Engineer: What surface does this nanobody cover on its target, the phage tail assembly protein from Streptosporangiaceae? The two starting sequences follow, numbered straight along each chain, not by an antibody scheme.
Target, possibly one domain of the full protein: MAKIHIGDDSVEFDLNHLPLHEGIALQKATGWRIKQLVEALQDGDMLAIAGLAWLALKRMGKDVTFADIESGVYPIDLASISVDVEEEPDPSLNGEAKTSPANA
Starting nanobody: QVKLEESGGGLVQAGGSLRLSCAASGSFFLFFSMGWFRQAPGKEREFVADIRWNNGKTYYADSVKGRFTIYRDNYKNTVYLQMNSLKPEDTAVYYCNARNLLIREDYWGQGTQVTVSS

Computed backbone of the complex, before any changes:
């Protein structure tokens, strides 16, 4: 289970097990459907990142709107956002020797 | 699309050194860990070393601790594995791994051969 940190606060988070009401909130706020939200996060889309941070803040019990984040009324330093896992790296991914990435 | 490109493998005598490089592209890697796994013939792929992109925290397998150092380039999406005091049992194909920690998805390079002769 991953944790999202914003400064000194953290919450557990799993985009694969998102309650429906949170998915709806993210879609309304960011304009991204959940599948596209993952891709947008990997592309560094700032609205997608802001949406993730907003959801984390809501889970922490903070009274913050998405507009507060967009406007900078509630400032978030991008460097204060991090993701971590409690356990050491998992050496036994599905690491089947037969599955090689595409050749160059 | 995440792409990982390894380089730096080769043949080296026991006690020697090599530096592996993994250049990553096609993603925003802030929420990733990156690292190395290796696979010797007839064995399962095993963890070697990992670095968390956002805070630089490192992890090592016991078998390489003190001999291998993983580090990143602050200006590139590139991770390095400095391998010192190499032993024949380090012989393997070394695979770069990038893991998106938000969704637990893994991406793999094609592998680079490291051969340590006695």
């Amino acid at each position: 289970m991953a944790k999202i940190h914003i400064g000194d606060d953290s919450v557990e988070f799993d985009l694969n097990h998102l309650p429906l009401h949170e998915g709806i909130a993210l879609q309304k706020a960011t304009g991204w459907r959940i599948k596209q939200l993952v891709e947008a996060l990997q592309d560094g889309d700032m609205l997608a990142i802001a949406g993730l941070a907003w959801l984390a803040l809501k889970r922490m019990g903070k009274d913050v709107t998405f507009a507060d984040i967009e406007s900078g009324v509630y400032p978030i330093d991008l460097a204060s956002i991090s993701v971590d896992v409690e356990e050491e790296p998992d050496p036994s991914l599905n690491g089947e020797a037969k599955t090689s990435p595409a050749n160059a | 699309q995440v792409k990982l490109e390894e380089s730096g493998g080769g043949l080296v005598q026991a006690g020697g050194s090599l530096r592996l490089s993994c250049a990553a592209s096609g993603s925003f890697f802030l929420f990733f860990s990156m690292g190395w796994f290796r696979q010797a013939p007839g064995k399962e792929r095993e963890f070697v070393a990992d670095i968390r992109w956002n805070n630089g925290k490192t992890y090592y397998a016991d078998s390489v601790k003190g001999r291998f150092t993983i580090y990143r380039d602050n200006y590139k999406n590139t991770v390095y594995l400095q391998m010192n005091s190499l032993k024949p049992e380090d012989t393997a194909v070394y695979y770069c791994n990038a893991r998106n920690l938000l969704i637990r998805e893994d991406y793999w390079g094609q592998g680079t051969q490291v051969t340590v002769s006695s």

Analyst: It covers a greasy patch with a polar rim. Target residues I49, L52, I81 and V83 form much of the patch, and the binder's F31, in CDR1, sits against all four. Around it lie the target's Q42 and D43, the strand end at D84, and a loop with P89, P91 and K98. The binder's R52, in CDR2, forms a salt bridge with target D84, while its CDR3 leucines L101 and L102 add nonpolar contact at V83. All of this is modelled: structures and binding effects alike are computed, not measured, and experiments could disagree.

Engineer: The starting design is the reference, then. Before I put F31->A/N97->L on the order sheet, tell me: does it hurt binding to the target?

Analyst: Yes, binding is predicted to suffer, and the reference stays. F31 fills the greasy patch, whereas N97, in CDR3, has no steady target contact. The model settles on no reliable placement for either new side chain. A likely reason is that alanine is too small to replace the ring's nonpolar contact, but N97->L changes too, so the loss can't be pinned on one mutation.

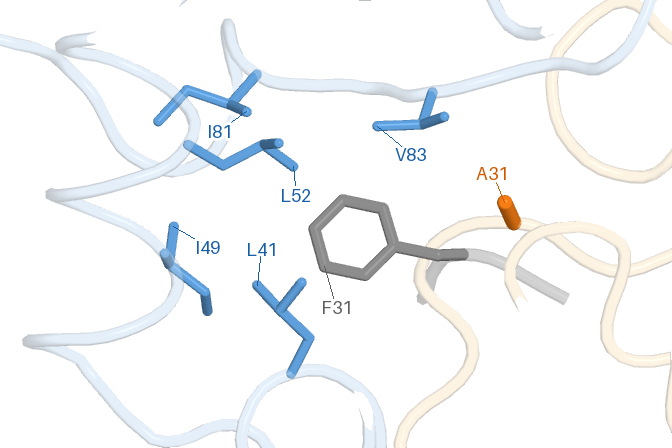
F31->A, with the old side chain gray, the new one orange and target residues L41, I49, L52, I81 and V83 blue. Throughout, dashed lines are the polar contacts of just the one model drawn; the description keeps to bonds found in a majority of the models.

Engineer: In which direction does G26->H/R99->E push binding?

Analyst: Upward, by prediction, so this candidate becomes the reference. G26, in CDR1, has no steady contact; H26 rests against target D43. In CDR3, R99 leans on target L93, while E99 forms a salt bridge with target K98. The whole pose shifts, costing the binder's S27 and N100 their hydrogen bonds to Q42. Placing a negative charge beside a lysine plausibly helps, though the two mutations aren't separated.

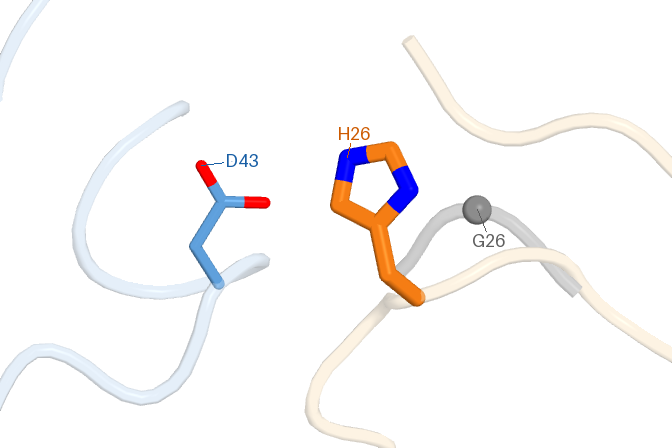
G26->H, shown with target residue D43.

Engineer: Is it correct to say that the F28->Y/N54->Q/N97->K variant outperforms the running best in binding the target?

Analyst: Incorrect; predicted performance is on par, and the reference stays. In CDR1, Y28 keeps F28's contact with target G44 and I49 and adds D43. In CDR2, N54's side chain bonds to the backbone of V83 and sits against D84; Q54 touches S82 instead. N97 now hydrogen-bonds to target K98, and K97 loses that, perhaps because two positive charges repel. Gains and losses may cancel, but the trio can't show which matters.

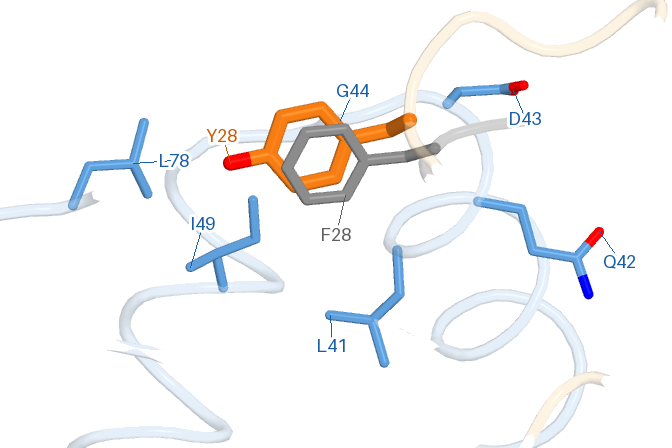
F28->Y, shown with target residues L41, Q42, D43, G44, I49 and L78.

Engineer: True or false: the F31->K variant would outperform the running best in binding the target.

Analyst: False, it would underperform, and by a wide margin in the predictions. The reference stays. F31 is held among target L41, I49, L52 and V83, all nonpolar. The model finds no dependable position for K31. This is a single mutation, so the loss belongs to it, and the likely cause is a charged side chain being asked to sit where only greasy ones surround it.

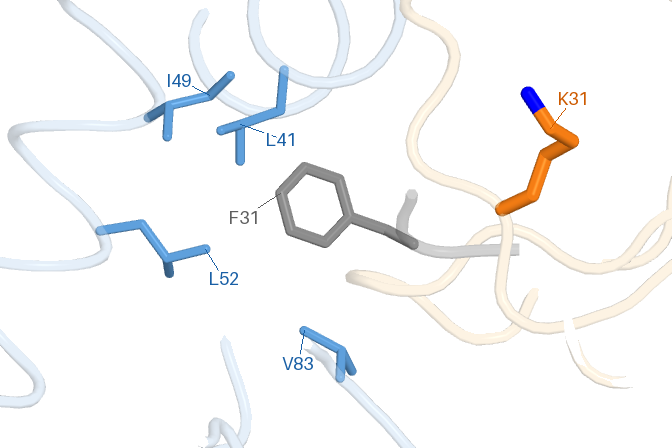
F31->K, laid onto the earlier design's pose, with target residues L41, I49, L52 and V83.

Engineer: Verdict on W53->Y?

Analyst: Detrimental, as predicted, and not adopted. In CDR2, neither W53 nor Y53 makes a steady target contact here. The one recorded difference is indirect: the binder's D50, also in CDR2, loses its contact with target P89. That is thin evidence, and the contacts don't really explain the drop.

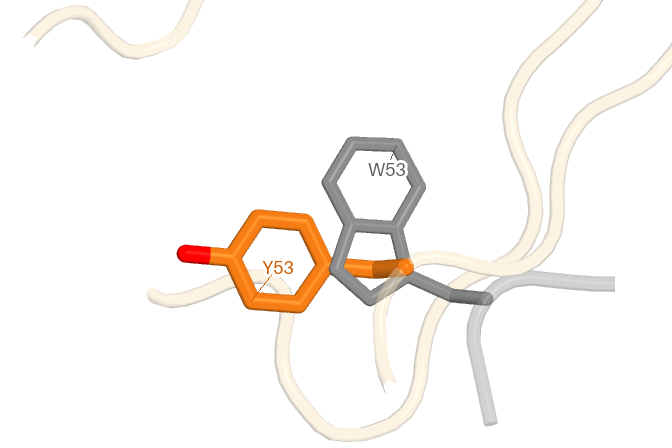
W53->Y, with no target residue close enough to be drawn.

Engineer: Tell me whether F28->N/E99->W/N100->H leaves the binder binding the target better or worse than the running best.

Analyst: Worse, in the model's estimate, so the reference is unchanged. F28 lies against target G44 and I49, E99 holds its salt bridge with K98, and N100 only grazes V38 and Q42. None of the three replacements gets a trustworthy placement. N28 gives up an aromatic ring and W99 gives up a negative charge, and either could contribute; the combination doesn't say which.

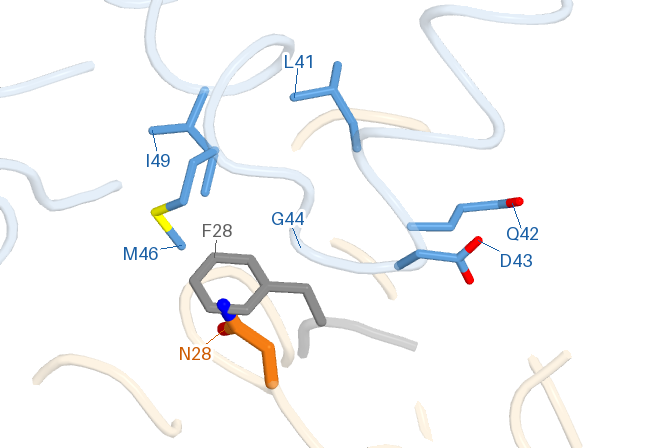
F28->N, shown with target residues L41, Q42, D43, G44, M46 and I49.

Engineer: Before I put F28->D on the order sheet, tell me: does it hurt binding to the target?

Analyst: Yes, binding is expected to suffer, and the reference remains. Here position 28 changes alone. The phenyl ring's contact with target G44 and I49 has no reliable counterpart for D28. Aspartate is small and negatively charged, a poor substitute for an aromatic ring beside isoleucine, and the target's own acidic D43 is close by. That is the probable reason.

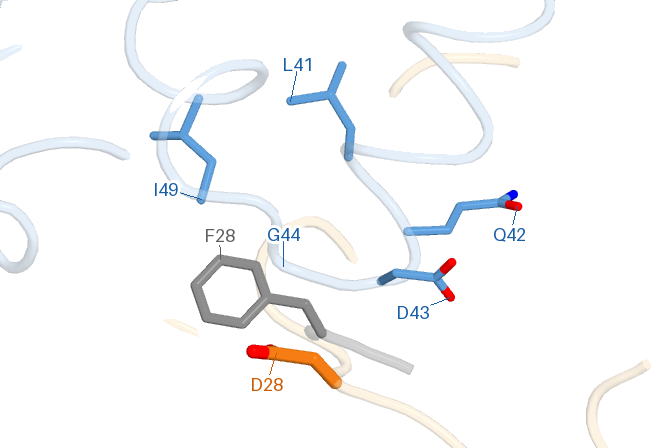
F28->D, shown with target residues L41, Q42, D43, G44 and I49.

Engineer: In which direction does N54->R/L102->F/Y107->F push binding?

Analyst: Downward, and far down, in the predictions; none of it is kept. N54 bonds to the V83 backbone and touches D84. In CDR3, L102 nestles among target L15, L41, L52 and V83, and Y107 hydrogen-bonds to Q42. The new side chains have no dependable modelled positions. The bulkier ring at 102 may not fit where leucine does, but three mutations arrive together, so that stays a guess.

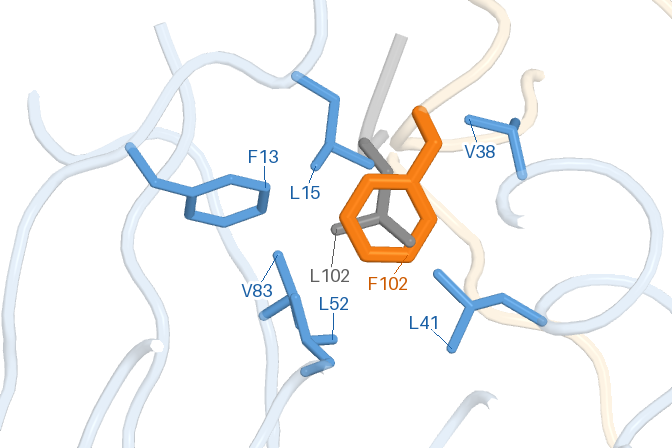
L102->F, shown with target residues F13, L15, V38, L41, L52 and V83.

Engineer: Is it correct to say that the S27->G/L101->Q/I103->K variant outperforms the running best in binding the target?

Analyst: Incorrect; it is predicted to underperform badly, and the reference holds. S27, in CDR1, has no steady contact at this stage. The CDR3 pair does: L101 lies against target V83 and V85, and I103 against L15 and V38. No replacement is placed reliably. Swapping two nonpolar side chains for a polar and a charged one on a nonpolar surface is the likeliest trouble, without a way to divide the blame.

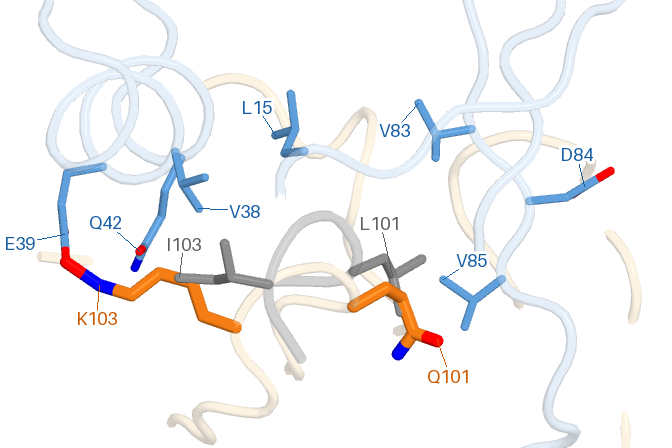
L101->Q and I103->K, shown with target residues L15, V38, E39, Q42, V83, D84 and V85.

Engineer: True or false: the L30->N/W53->Y/Y107->F variant would outperform the running best in binding the target.

Analyst: True, it would outperform it, according to the model, and it becomes the reference. In CDR1, L30 only brushes target I81, while N30's side chain bonds to the I81 backbone, its own backbone pairs with that of V83, and it touches S82. Y53 now reaches S82 too. F107 gives up Y107's hydrogen bond to Q42, but N100 gains one. Polar groups meeting an exposed strand backbone may account for the gain. W53->Y lowers the prediction when tried alone, so its effect seems to depend on its surroundings.

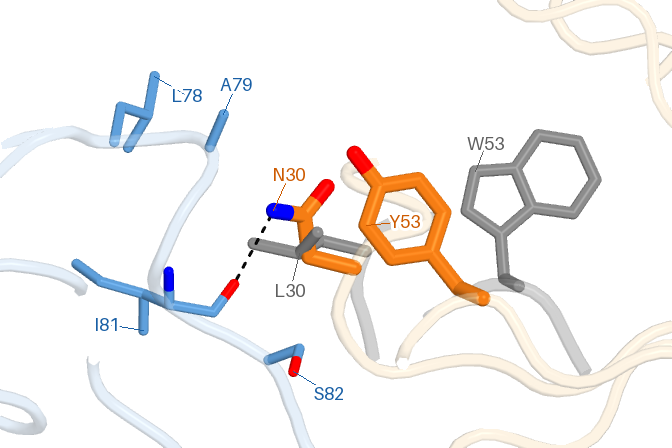
L30->N and W53->Y, shown with target residues L78, A79, I81 and S82.

Engineer: Verdict on S27->I?

Analyst: Beneficial, with a large predicted gain, and I27 joins the reference. Yet I27 itself makes only faint contact with target Q42, where S27 lightly touches Q42 and D43. The clearer changes are next door: H26 gains a hydrogen bond to D43, and F31 reaches I81. The binder's R104 loses its contact with V85. The contacts don't account for so large a gain.

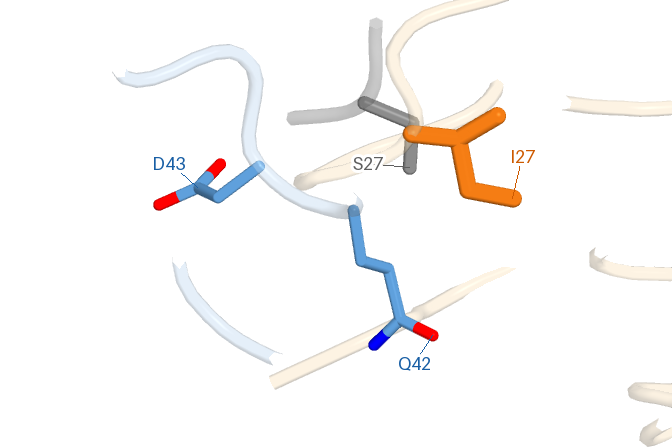
S27->I, shown with target residues Q42 and D43.

Engineer: Tell me whether I27->V/F31->Q/F107->S leaves the binder binding the target better or worse than the running best.

Analyst: Worse, and by a large predicted margin, so the reference stays. F31 now touches target L41, I49, L52, I81, S82 and V83; F107 lies against Q42. The model gives no reliable positions for V27, Q31 or S107. Glutamine is uncharged but still polar, so it probably suits that greasy patch poorly. The other two mutations could add to the loss.

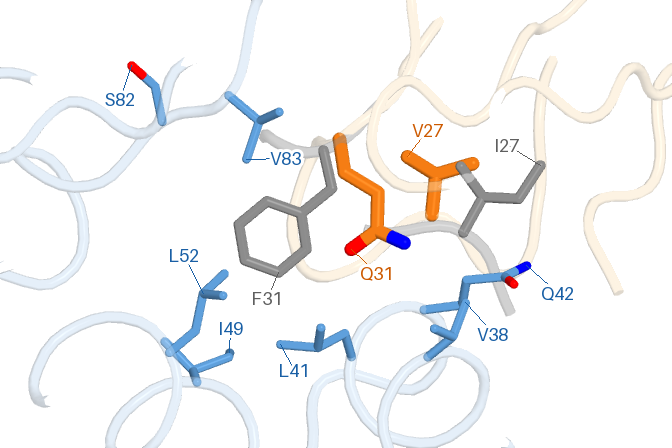
I27->V and F31->Q, shown with target residues V38, L41, Q42, I49, L52, S82 and V83.

Engineer: Before I put I103->N on the order sheet, tell me: does it hurt binding to the target?

Analyst: No, it's essentially neutral in the predictions, and the reference is kept. I103 makes nonpolar contact with target V38. N103 loses that, but its backbone hydrogen-bonds to target N16. Elsewhere, N97 loses contact with K98. The new hydrogen bond may offset the lost contact, which would make this edge of CDR3 fairly tolerant.

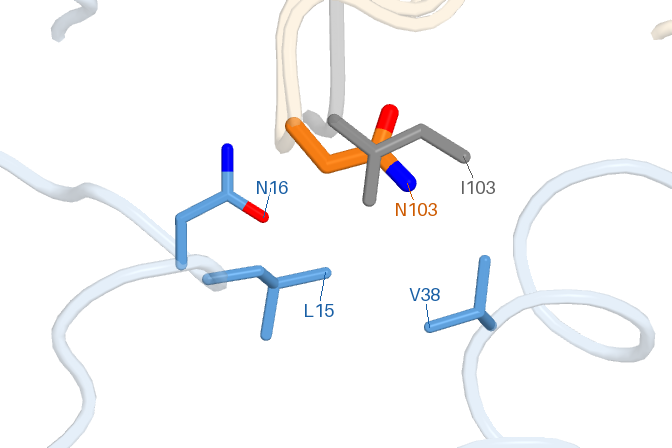
I103->N, shown with target residues L15, N16 and V38.

Engineer: In which direction does R52->L/Y59->R/L102->Y push binding?

Analyst: Downward, steeply, by prediction, and the reference doesn't move. R52 has a salt bridge with target D84 and side-chain hydrogen bonds to the backbone of V85 and E87; leucine there merely grazes D84. R59 stays near the loop, touching E88 and P91 and bonding to the P89 backbone. Y102 gains bonds to the backbone of V38 and Q42 but leaves target L52 and V83. Losing the arginine's charge beside an aspartate is a plausible main cost, though the trio doesn't prove it.

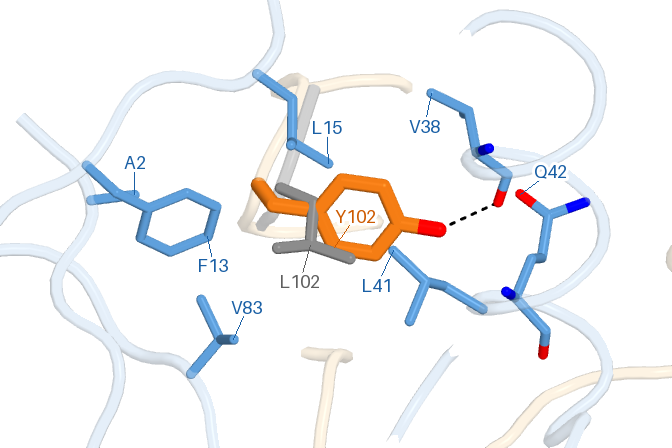
L102->Y, shown with target residues A2, F13, L15, V38, L41, Q42 and V83.

Engineer: Is it correct to say that the H26->G/N30->I/I103->T variant outperforms the running best in binding the target?

Analyst: Incorrect; it is predicted to fall far short, and the reference stands. G26 loses the hydrogen bond to target D43. I30 keeps the backbone pairing with V83 but not N30's side-chain bonds to the backbone of L78 and I81. T103 still touches V38 and gains a backbone hydrogen bond to N16. F31 also loses I81 and S82. Isoleucine's side chain can't hydrogen-bond, a likely part of the loss, but H26->G may matter as well.

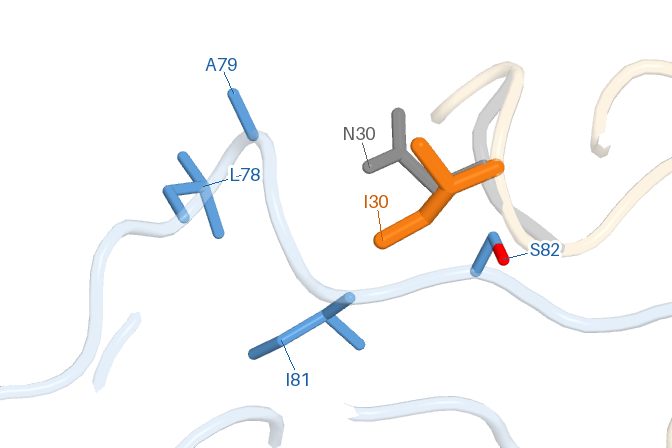
N30->I, shown with target residues L78, A79, I81 and S82.

Engineer: True or false: the Y53->L/N97->Y variant would outperform the running best in binding the target.

Analyst: False, it would underperform by a wide predicted margin, and neither mutation is carried forward. In the reference, Y53's side chain bonds to the A79 backbone and touches S82; L53 has no steady contact. Y97 still lies against K98 but loses N97's hydrogen bond to it. Both replacements surrender a polar contact, which may be the reason, and the two can't be ranked.

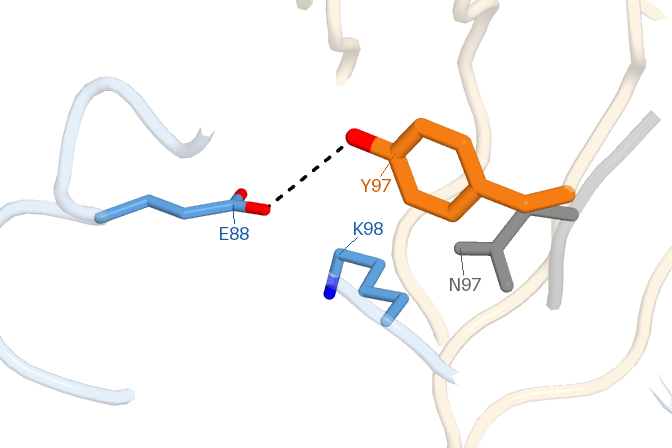
N97->Y, shown with target residues E88 and K98.

Engineer: Verdict on F32->Y?

Analyst: Detrimental, by prediction, and the reference stays. F32, in CDR1, lies against target Q42, and Y32 makes only slight contact there. Other contacts go too: F31 with I81, the E99 salt bridge with K98, and N100's hydrogen bond to Q42. R104 regains V85. The one added hydroxyl seems poorly accommodated, though why the effects spread so far is unclear.

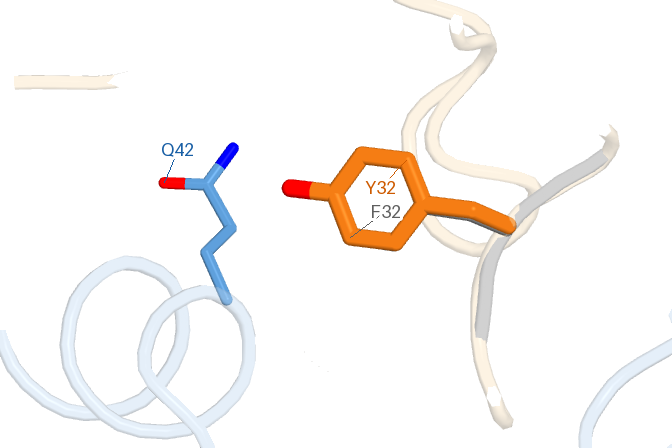
F32->Y, shown with target residue Q42.

Engineer: Tell me whether N30->Y leaves the binder binding the target better or worse than the running best.

Analyst: Worse, and far worse in the model, so the reference is retained. Y30 touches target L78 and A79 but loses all of N30's hydrogen bonds, to the backbone of L78, I81 and V83. F31 also loses I81 and S82, and the framework residue R45 loses P101. With only this mutation made, the probable reason is that a large ring can't replace asparagine's compact, polar fit against the strand.

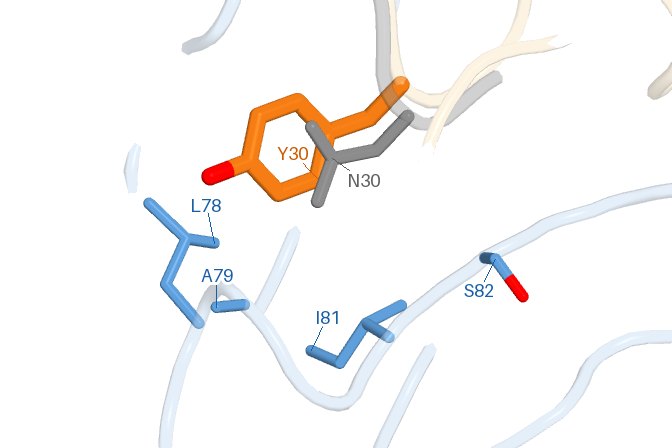
N30->Y, shown with target residues L78, A79, I81 and S82.

Engineer: Which candidate is best overall, and what does it carry?

Analyst: The S27->I candidate, which is predicted to bind far better than the starting design. It carries G26->H, S27->I, L30->N, W53->Y, R99->E and Y107->F.
Best design: QVKLEESGGGLVQAGGSLRLSCAASHIFFNFFSMGWFRQAPGKEREFVADIRYNNGKTYYADSVKGRFTIYRDNYKNTVYLQMNSLKPEDTAVYYCNAENLLIREDFWGQGTQVTVSS

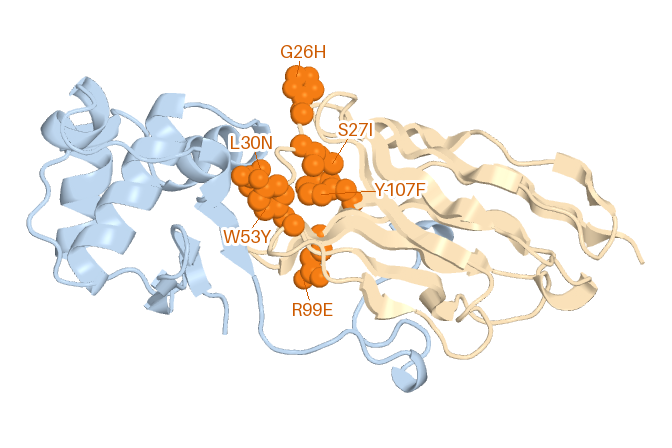
The whole final complex, target pale blue and binder pale orange, with the side chains that differ from the start as orange spheres.

Engineer: So what does this target want from a binder?

Analyst: The predictions favor a large aromatic at 31, set into the patch formed by target L41, I49, L52, I81 and V83. Lysine alone fails badly there, and alanine and glutamine fail in company. Position 28 favors an aromatic near G44 and I49: aspartate alone lowers the prediction, while tyrosine ties within a trio. Phenylalanine is favored over tyrosine at 32.

Position 30 wants a small polar side chain that can bond to the strand backbone. Asparagine arrives in a winning trio, and tyrosine alone undoes much of the benefit. Tyrosine at 53 looks useful beside N30, but not in the earlier background. Isoleucine at 27 is strongly favored, for reasons the contacts leave open.

On the charged rim, the modelled pairings are R52 with target D84 and E99 with target K98, so keeping those charges is sensible, though neither is tested alone. In CDR3, leucine at 102 fits the nonpolar surface, and both aromatic replacements sit in failing combinations. Position 103 tolerates asparagine; lysine and threonine appear only in combinations that fail. Above all, avoid putting charge into the greasy patch or trading away the hydrogen bonds along the strand.